Biochemist: The target is the eukaryotic cyclin-dependent kinases regulatory subunit: MSARQIYYSDKYFDEDFEYRHVMLPKDIAKMVPKNHLMSEAEWRSIGVQQSHGWIHYMKHEPEPHILLFRRKVTGQ

The starting nanobody, numbered sequentially along its chain, is: QLQLVESGGGLVQAGGSLRLSCTASGSTWKMGWFRQGPGKEREFVAYIIVLVGSTYYADSVKGRFTISRDNAKNTLYLQMNSLKSEDTAVYYCAAKASLSNDEKVWGKGTRVTVSS

Predicted complex (target, then binder):
Amino acid sequence: MSARQIYYSDKYFDEDFEYRHVMLPKDIAKMVPKNHLMSEAEWRSIGVQQSHGWIHYMKHEPEPHILLFRRKVTGQ
Amino acid sequence: QLQLVESGGGLVQAGGSLRLSCTASGSTWKMGWFRQGPGKEREFVAYIIVLVGSTYYADSVKGRFTISRDNAKNTLYLQMNSLKSEDTAVYYCAAKASLSNDEKVWGKGTRVTVSS
Repeated sequence: MSARQIYYSDKYFDEDFEYRHVMLPKDIAKMVPKNHLMSEAEWRSIGVQQSHGWIHYMKHEPEPHILLFRRKVTGQ
Repeated sequence: QLQLVESGGGLVQAGGSLRLSCTASGSTWKMGWFRQGPGKEREFVAYIIVLVGSTYYADSVKGRFTISRDNAKNTLYLQMNSLKSEDTAVYYCAAKASLSNDEKVWGKGTRVTVSS
């Protein structure tokens, strides 16, 4: 329930994926698992709100409170 | 303070090639090229997502231009082949330093002129 403090970047792209990163406030960042990338249910449970299909695909070691998301660009 | 220095512009005949360079003074997570032709607004050309190593191109240059980066030299390149008169523009390097700072930094530009 800290959605007002969660920052959502503009989207960026390559040929196959669209990307977004999400910056978590300190309190929420403590809830991020250290040993695996989050499922959709998990990142929704800590307050991240975005449409379906986003994959937490990479850990950003220098700034672990930043979640890196991508999803496939639809073939249409 | 992140600084970007472009080089490699010049005069070239249509059908020819040029390679632009952009050296960054510090870390970046996204780097790219934009251009501004005479009487036109600045337009996107290509970028690299440094974190992932993948690239994205404007339709008008896809297949003719190749963006690449030498990580050790912190230098971005734009290889421009099959140049057309429509490619005449000042080319600007742009970059973002960190994910936590959404500020885009611009170079001063390098001029490319394609003569027929």

Structural biologist: Every structure and outcome here comes from computational prediction, not from measurement.

Biochemist: Binder Tyr56 rests against target Phe13 and Asp14. Is Tyr56Arg expected to keep, gain or lose binding?

Structural biologist: Likely to keep it, so the start remains the working design. Arg56 holds on to target Phe13 but not Asp14, while binder Val52 picks up target Tyr19. Arginine's long stem may substitute for the ring.

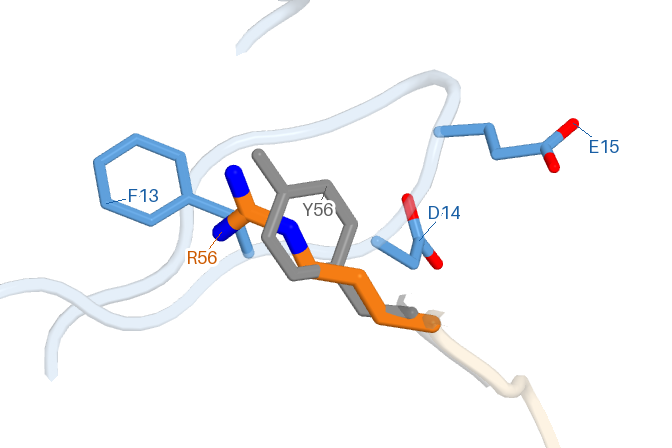
Tyr56Arg, with the old side chain gray, the new one orange, and target Phe13, Asp14 and Glu15 blue. Only one of the repeated predictions is pictured each time, with dashes for its possible hydrogen bonds; the discussion ignores those that don't recur across predictions.

Biochemist: Binder Tyr47 touches target Phe13 and hydrogen-bonds to its backbone, and binder Val52 meets target Tyr57. What is the expected outcome of Tyr47Met + Val52Leu + Tyr56Asn?

Structural biologist: Probably greatly diminished binding, with no reliable placement on the target. Methionine cannot reproduce the hydroxyl's hydrogen bond, though any of the edits could be responsible.

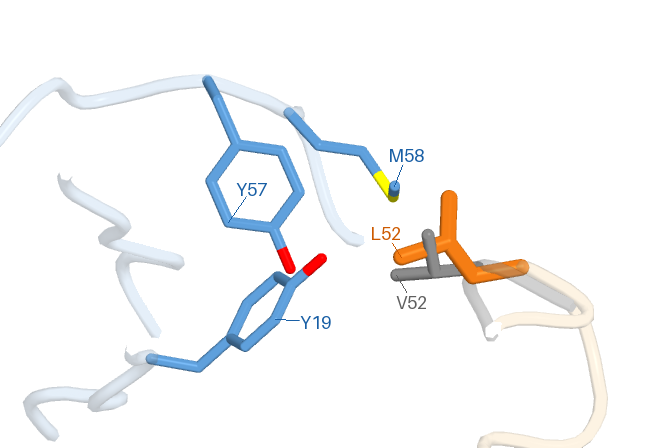
Val52Leu, laid onto the earlier pose, with target Tyr19, Tyr57 and Met58.

Biochemist: Binder Leu51 grazes target Met58 and His60, while binder Lys104 has no stable partner. Is Leu51Ile + Tyr56Arg + Lys104Tyr a gain or a loss?

Structural biologist: A predicted gain, and this becomes the working design. Ile51 reaches target Leu68, Arg56 lies on target Phe13, and Tyr104 stays unengaged. Binder Val52 gains target Tyr19, while binder Tyr47 keeps only its hydrogen bond. Tyr56Arg alone is neutral, so isoleucine's hydrophobic fit may be what helps, but I cannot exclude Tyr104.

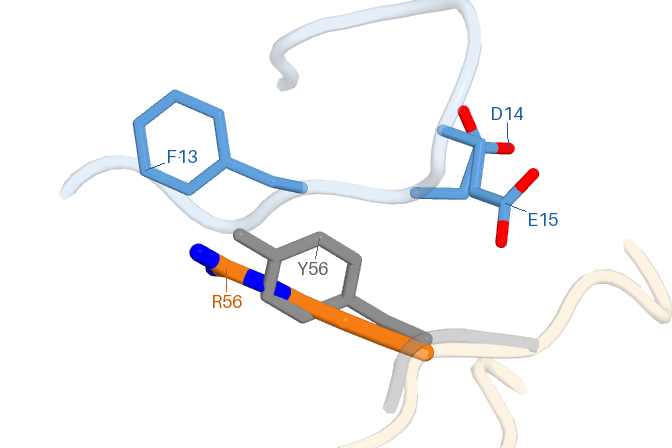
Tyr56Arg beside target Phe13, Asp14 and Glu15.

Biochemist: Does binding survive Ile51Ala intact, given that isoleucine's contact with target Leu68?

Structural biologist: No, predicted binding weakens sharply, and no dependable pose emerges. Alanine is probably too short to reach that hydrophobic patch.

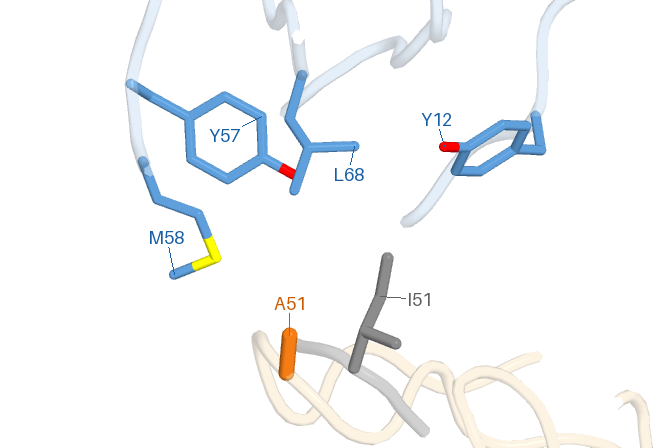
Ile51Ala among target Tyr12, Tyr57, Met58 and Leu68.

Biochemist: Binder Ser54 hydrogen-bonds to target Asp14, and binder Lys30 and Ser100 brush target Tyr12 and Met23, respectively. Is Lys30Trp + Ser54Lys + Ser100Leu a poorer binder than the working design?

Structural biologist: Yes, far poorer in prediction, with no convincing complex. All three side chains grow, so crowding is plausible.

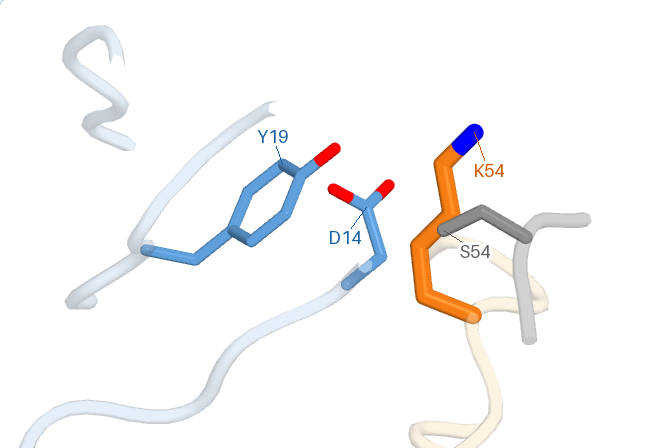
Ser54Lys near target Asp14 and Tyr19.

Biochemist: Binder Trp29 lies against target Tyr12 and His21. Should Trp29Ser + Ser54Arg + Arg56Leu keep, gain or lose binding?

Structural biologist: It is expected to lose heavily, and its placement is uncertain. Removing the broad indole ring could be costly, as could enlarging position 54.

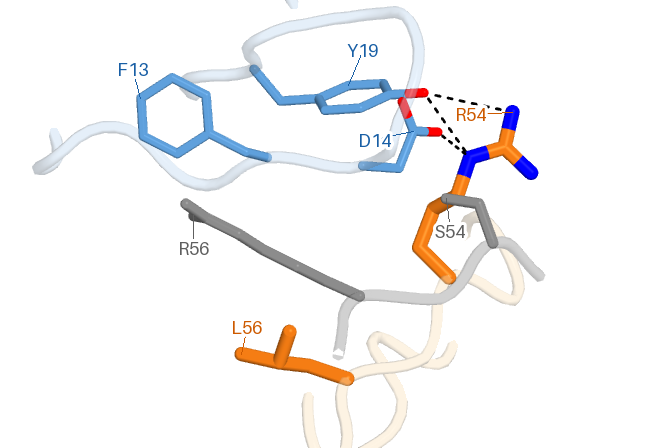
Ser54Arg + Arg56Leu with target Phe13, Asp14 and Tyr19.

Biochemist: What do you expect of Tyr47His + Ser54Gly, which replaces the hydrogen-bond partners of target Phe13 and Asp14?

Structural biologist: Improved binding is predicted, and both edits join the working design. His47 preserves the bond to target Phe13. Gly54 hardly meets target Asp14, but binder Thr55 gains a backbone-to-backbone hydrogen bond with target Glu15. Glycine may let the chains approach more closely, although the edits are not separated.

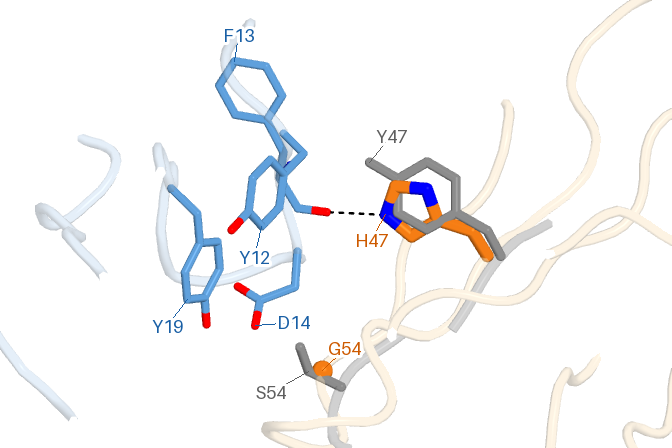
Tyr47His + Ser54Gly with target Tyr12, Phe13, Asp14 and Tyr19.

Biochemist: Binder Ile51 now only skims target Tyr57, Met58 and Leu68. Binder Val52 sits against target Tyr19 and Tyr57, and binder Asp102 grazes target Tyr7, Ser9 and His21. Is Ile51Met + Val52Ile + Asp102Glu a gain or a loss?

Structural biologist: A loss, as modelled. Met51 settles on target Met58, Ile52 keeps both tyrosines, and Glu102 reaches target Ser9 while lying close to target Asp10. Repulsion between those acids may contribute.

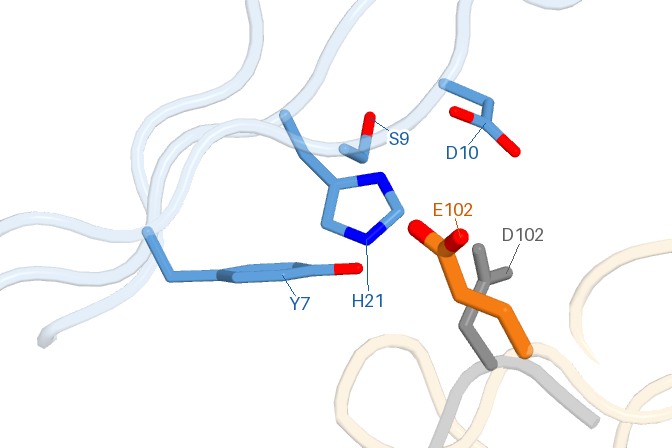
Asp102Glu near target Tyr7, Ser9, Asp10 and His21.

Biochemist: Binder Leu99 nestles against target His21, His60 and Ile66, and its backbone hydrogen-bonds to that His21. Does binding survive Leu99Pro intact?

Structural biologist: No, it is predicted to weaken greatly. Yet Pro99 keeps those contacts, binder Trp29 trades target His21 for His60 and Leu68, and binder Ile51 gains target Met58. The contacts do not readily explain the drop; proline may strain the loop.

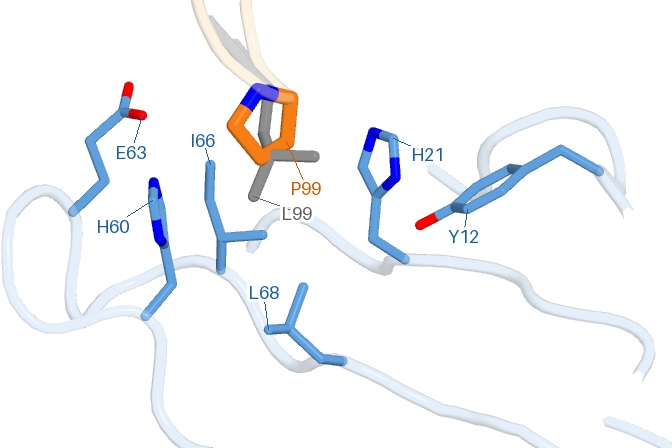
Leu99Pro among target His21, His60, Ile66 and Leu68.

Biochemist: Ile51Leu + Gly54Arg replaces two residues in only light contact with the target. Is this candidate a poorer binder?

Structural biologist: Yes, much poorer by prediction, without a trustworthy pose. The starting design accommodates Leu51, so I suspect the arginine.

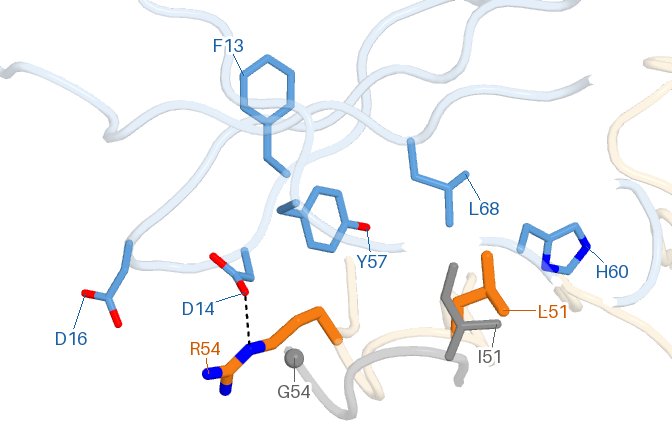
Ile51Leu + Gly54Arg with target Phe13, Asp14, Tyr57 and Leu68.

Biochemist: Binder Ile49 contacts target Tyr12 and Tyr19, sharing the former with binder Trp29. Does Trp29Met + Ile49Phe + Asp102Gln keep, gain or lose binding?

Structural biologist: It is expected to lose a great deal, and the pose shifts. Phe49 takes over target Tyr12 and His21, Met29 merely brushes target His60, and Gln102 has no lasting contact. Binder His47 and Arg56 let go of target Phe13, and binder Thr55 moves its backbone bond from target Glu15 to Phe13. Relocating the aromatic bulk may pull the interface out of register.

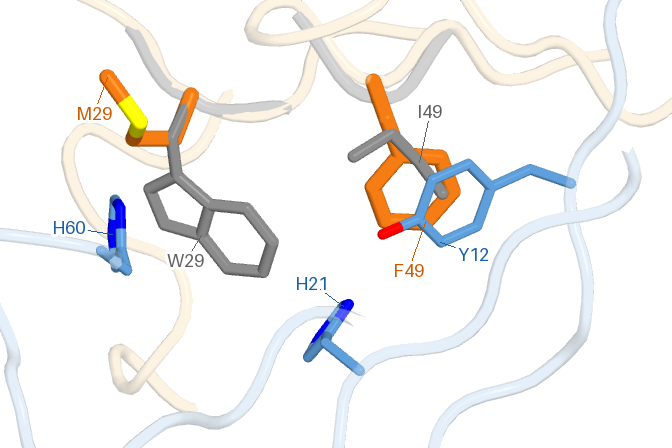
Trp29Met + Ile49Phe, the old binder laid onto the new pose, with target Tyr12, His21 and His60.

Biochemist: Binder Ser100 now touches target Met23 and hydrogen-bonds to target Glu63. What is the expected outcome of Ile49Trp + Ser100Arg?

Structural biologist: Probably severely diminished binding, with no settled arrangement. Tryptophan may overfill the space by the target's tyrosines, and arginine may not fit where serine does.

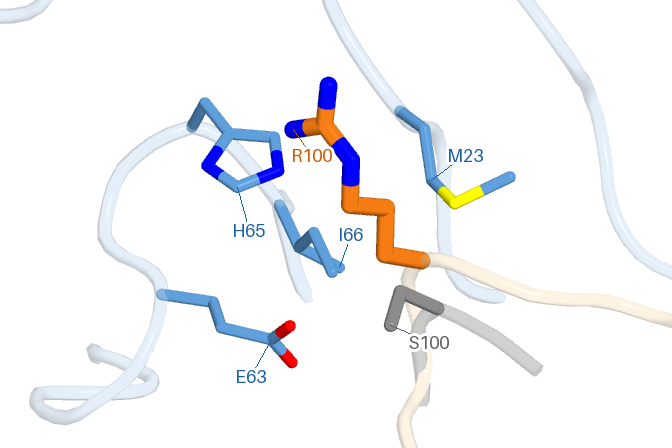
Ser100Arg near target Met23, Glu63, His65 and Ile66.

Biochemist: Binder Arg56 leans on target Phe13, whereas binder Gly54 and Asp102 make glancing contacts. Is Gly54Ser + Arg56Tyr + Asp102Leu a gain or a loss?

Structural biologist: A large predicted loss, and the nanobody cannot be placed reliably. Two edits restore starting residues, which casts suspicion on leucine in polar surroundings, but losing glycine could also matter.

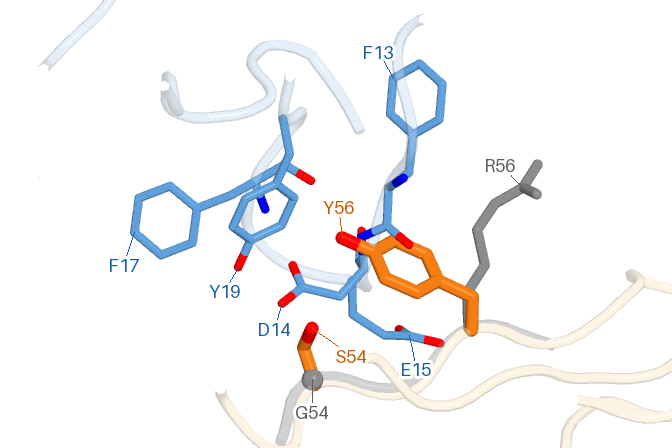
Gly54Ser + Arg56Tyr, laid onto the earlier pose, with target Phe13, Asp14 and Glu15.

Biochemist: Is Gly54Lys alone, where glycine just reaches target Asp14, a poorer binder?

Structural biologist: Yes, far poorer as computed, with no credible pose. A positive charge beside aspartate sounds attractive, but every candidate with lysine or arginine here fares badly. Space probably matters more than charge.

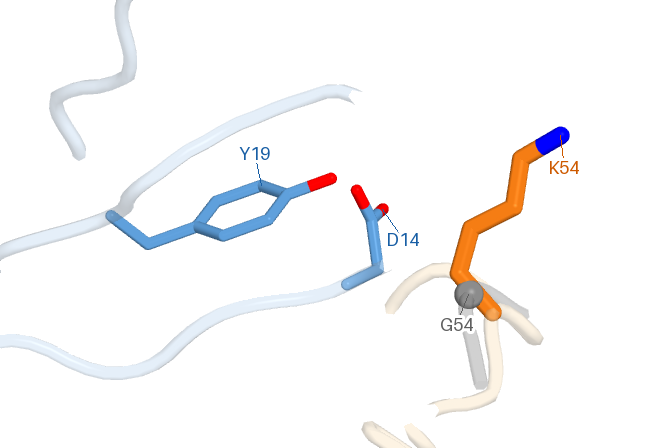
Gly54Lys beside target Asp14 and Tyr19.

Biochemist: Binder Lys30 only grazes target Tyr12. Does binding survive Lys30Leu intact?

Structural biologist: Yes, and it is predicted to improve, so Leu30 enters the working design. It makes no persistent target contact, leaving the gain unexplained. It might help position its neighbour, binder Trp29.

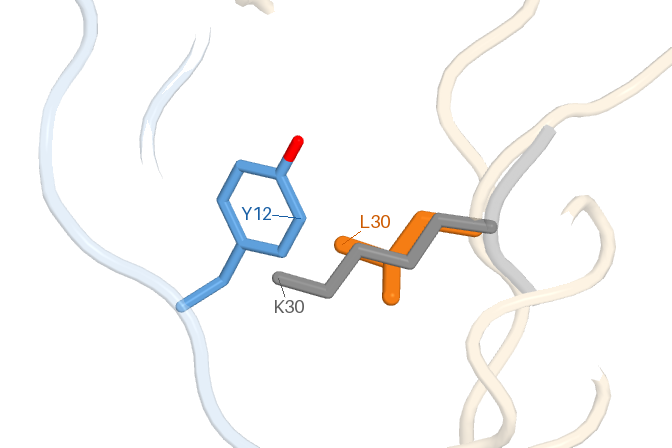
Lys30Leu near target Tyr12.

Biochemist: Binder Thr55 bonds to target Glu15, binder Arg56 meets target Phe13, and binder Ser98 skims target Glu63. Should Thr55His + Arg56Phe + Ser98Asn keep, gain or lose binding?

Structural biologist: It is expected to keep it, so the working design stands. His55 retains the backbone bond, which needs no particular side chain, Phe56 covers target Phe13 and Asp14, and Asn98 stays peripheral. Binder Ile51 and Leu99 gain target Leu68, and the latter bonds to target Glu63, without evident benefit.

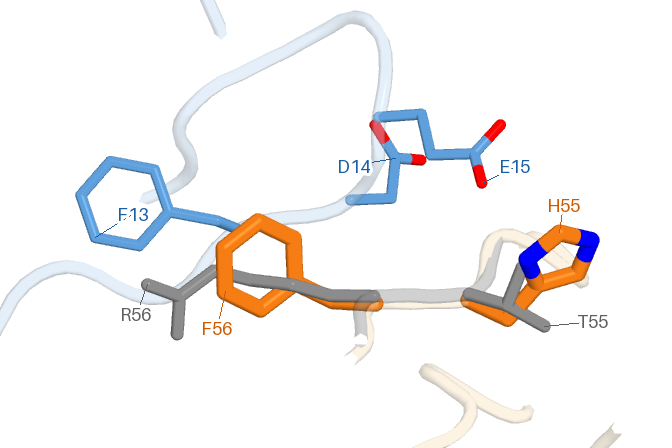
Thr55His + Arg56Phe with target Phe13, Asp14 and Glu15.

Biochemist: Binder Ile49 now sits among target Tyr12, Asp14 and Tyr19. What do you expect of Ile49Ala?

Structural biologist: Greatly diminished predicted binding, with no well-defined pose. Alanine probably leaves a hollow against the two rings.

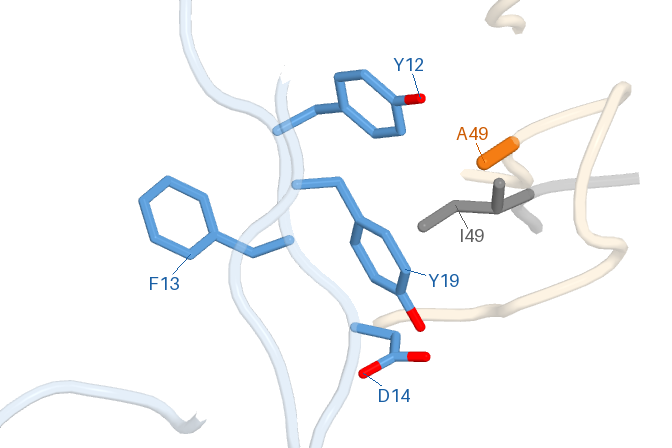
Ile49Ala among target Tyr12, Phe13, Asp14 and Tyr19.

Biochemist: Which design is best overall?

Structural biologist: The one carrying Lys30Leu + Tyr47His + Leu51Ile + Ser54Gly + Tyr56Arg + Lys104Tyr. It is predicted to bind far better than the start, with moderate confidence in its interface: QLQLVESGGGLVQAGGSLRLSCTASGSTWLMGWFRQGPGKEREFVAHIIVIVGGTRYADSVKGRFTISRDNAKNTLYLQMNSLKSEDTAVYYCAAKASLSNDEYVWGKGTRVTVSS

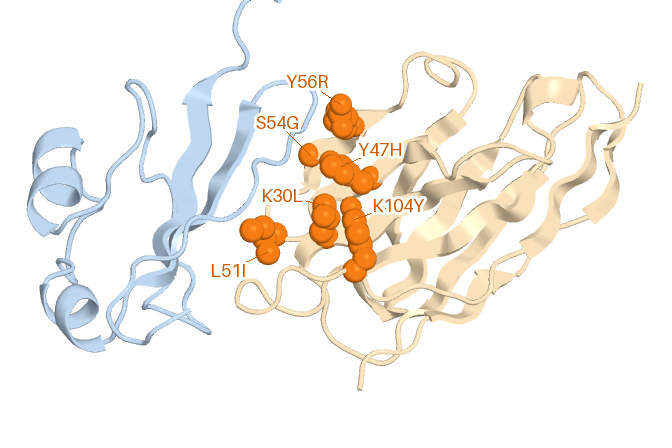
The final complex, target pale blue and binder pale orange, with side chains that differ from the start as orange spheres.

Biochemist: What does this target want from a binder?

Structural biologist: The predictions favor well-fitted hydrophobic side chains on its aromatic surface: Trp29 on target Tyr12 and His21, Ile49 on target Tyr12 and Tyr19, Val52 on target Tyr19 and Tyr57, and Leu99 on target His21, His60 and Ile66, with isoleucine at binder position 51.

Along the target's Phe13 to Glu15 loop, they favor a hydrogen-bonding side chain at binder position 47, glycine at 54, a backbone bond from 55, and arginine or an aromatic ring at 56. Leucine is preferred to lysine at 30.

They disfavor alanine at binder positions 49 and 51, long basic residues at 54, and proline at 99. Less certainly, since those edits come in combinations, they argue against replacing Trp29 or Asp102, or putting bulkier residues at 49 or 100.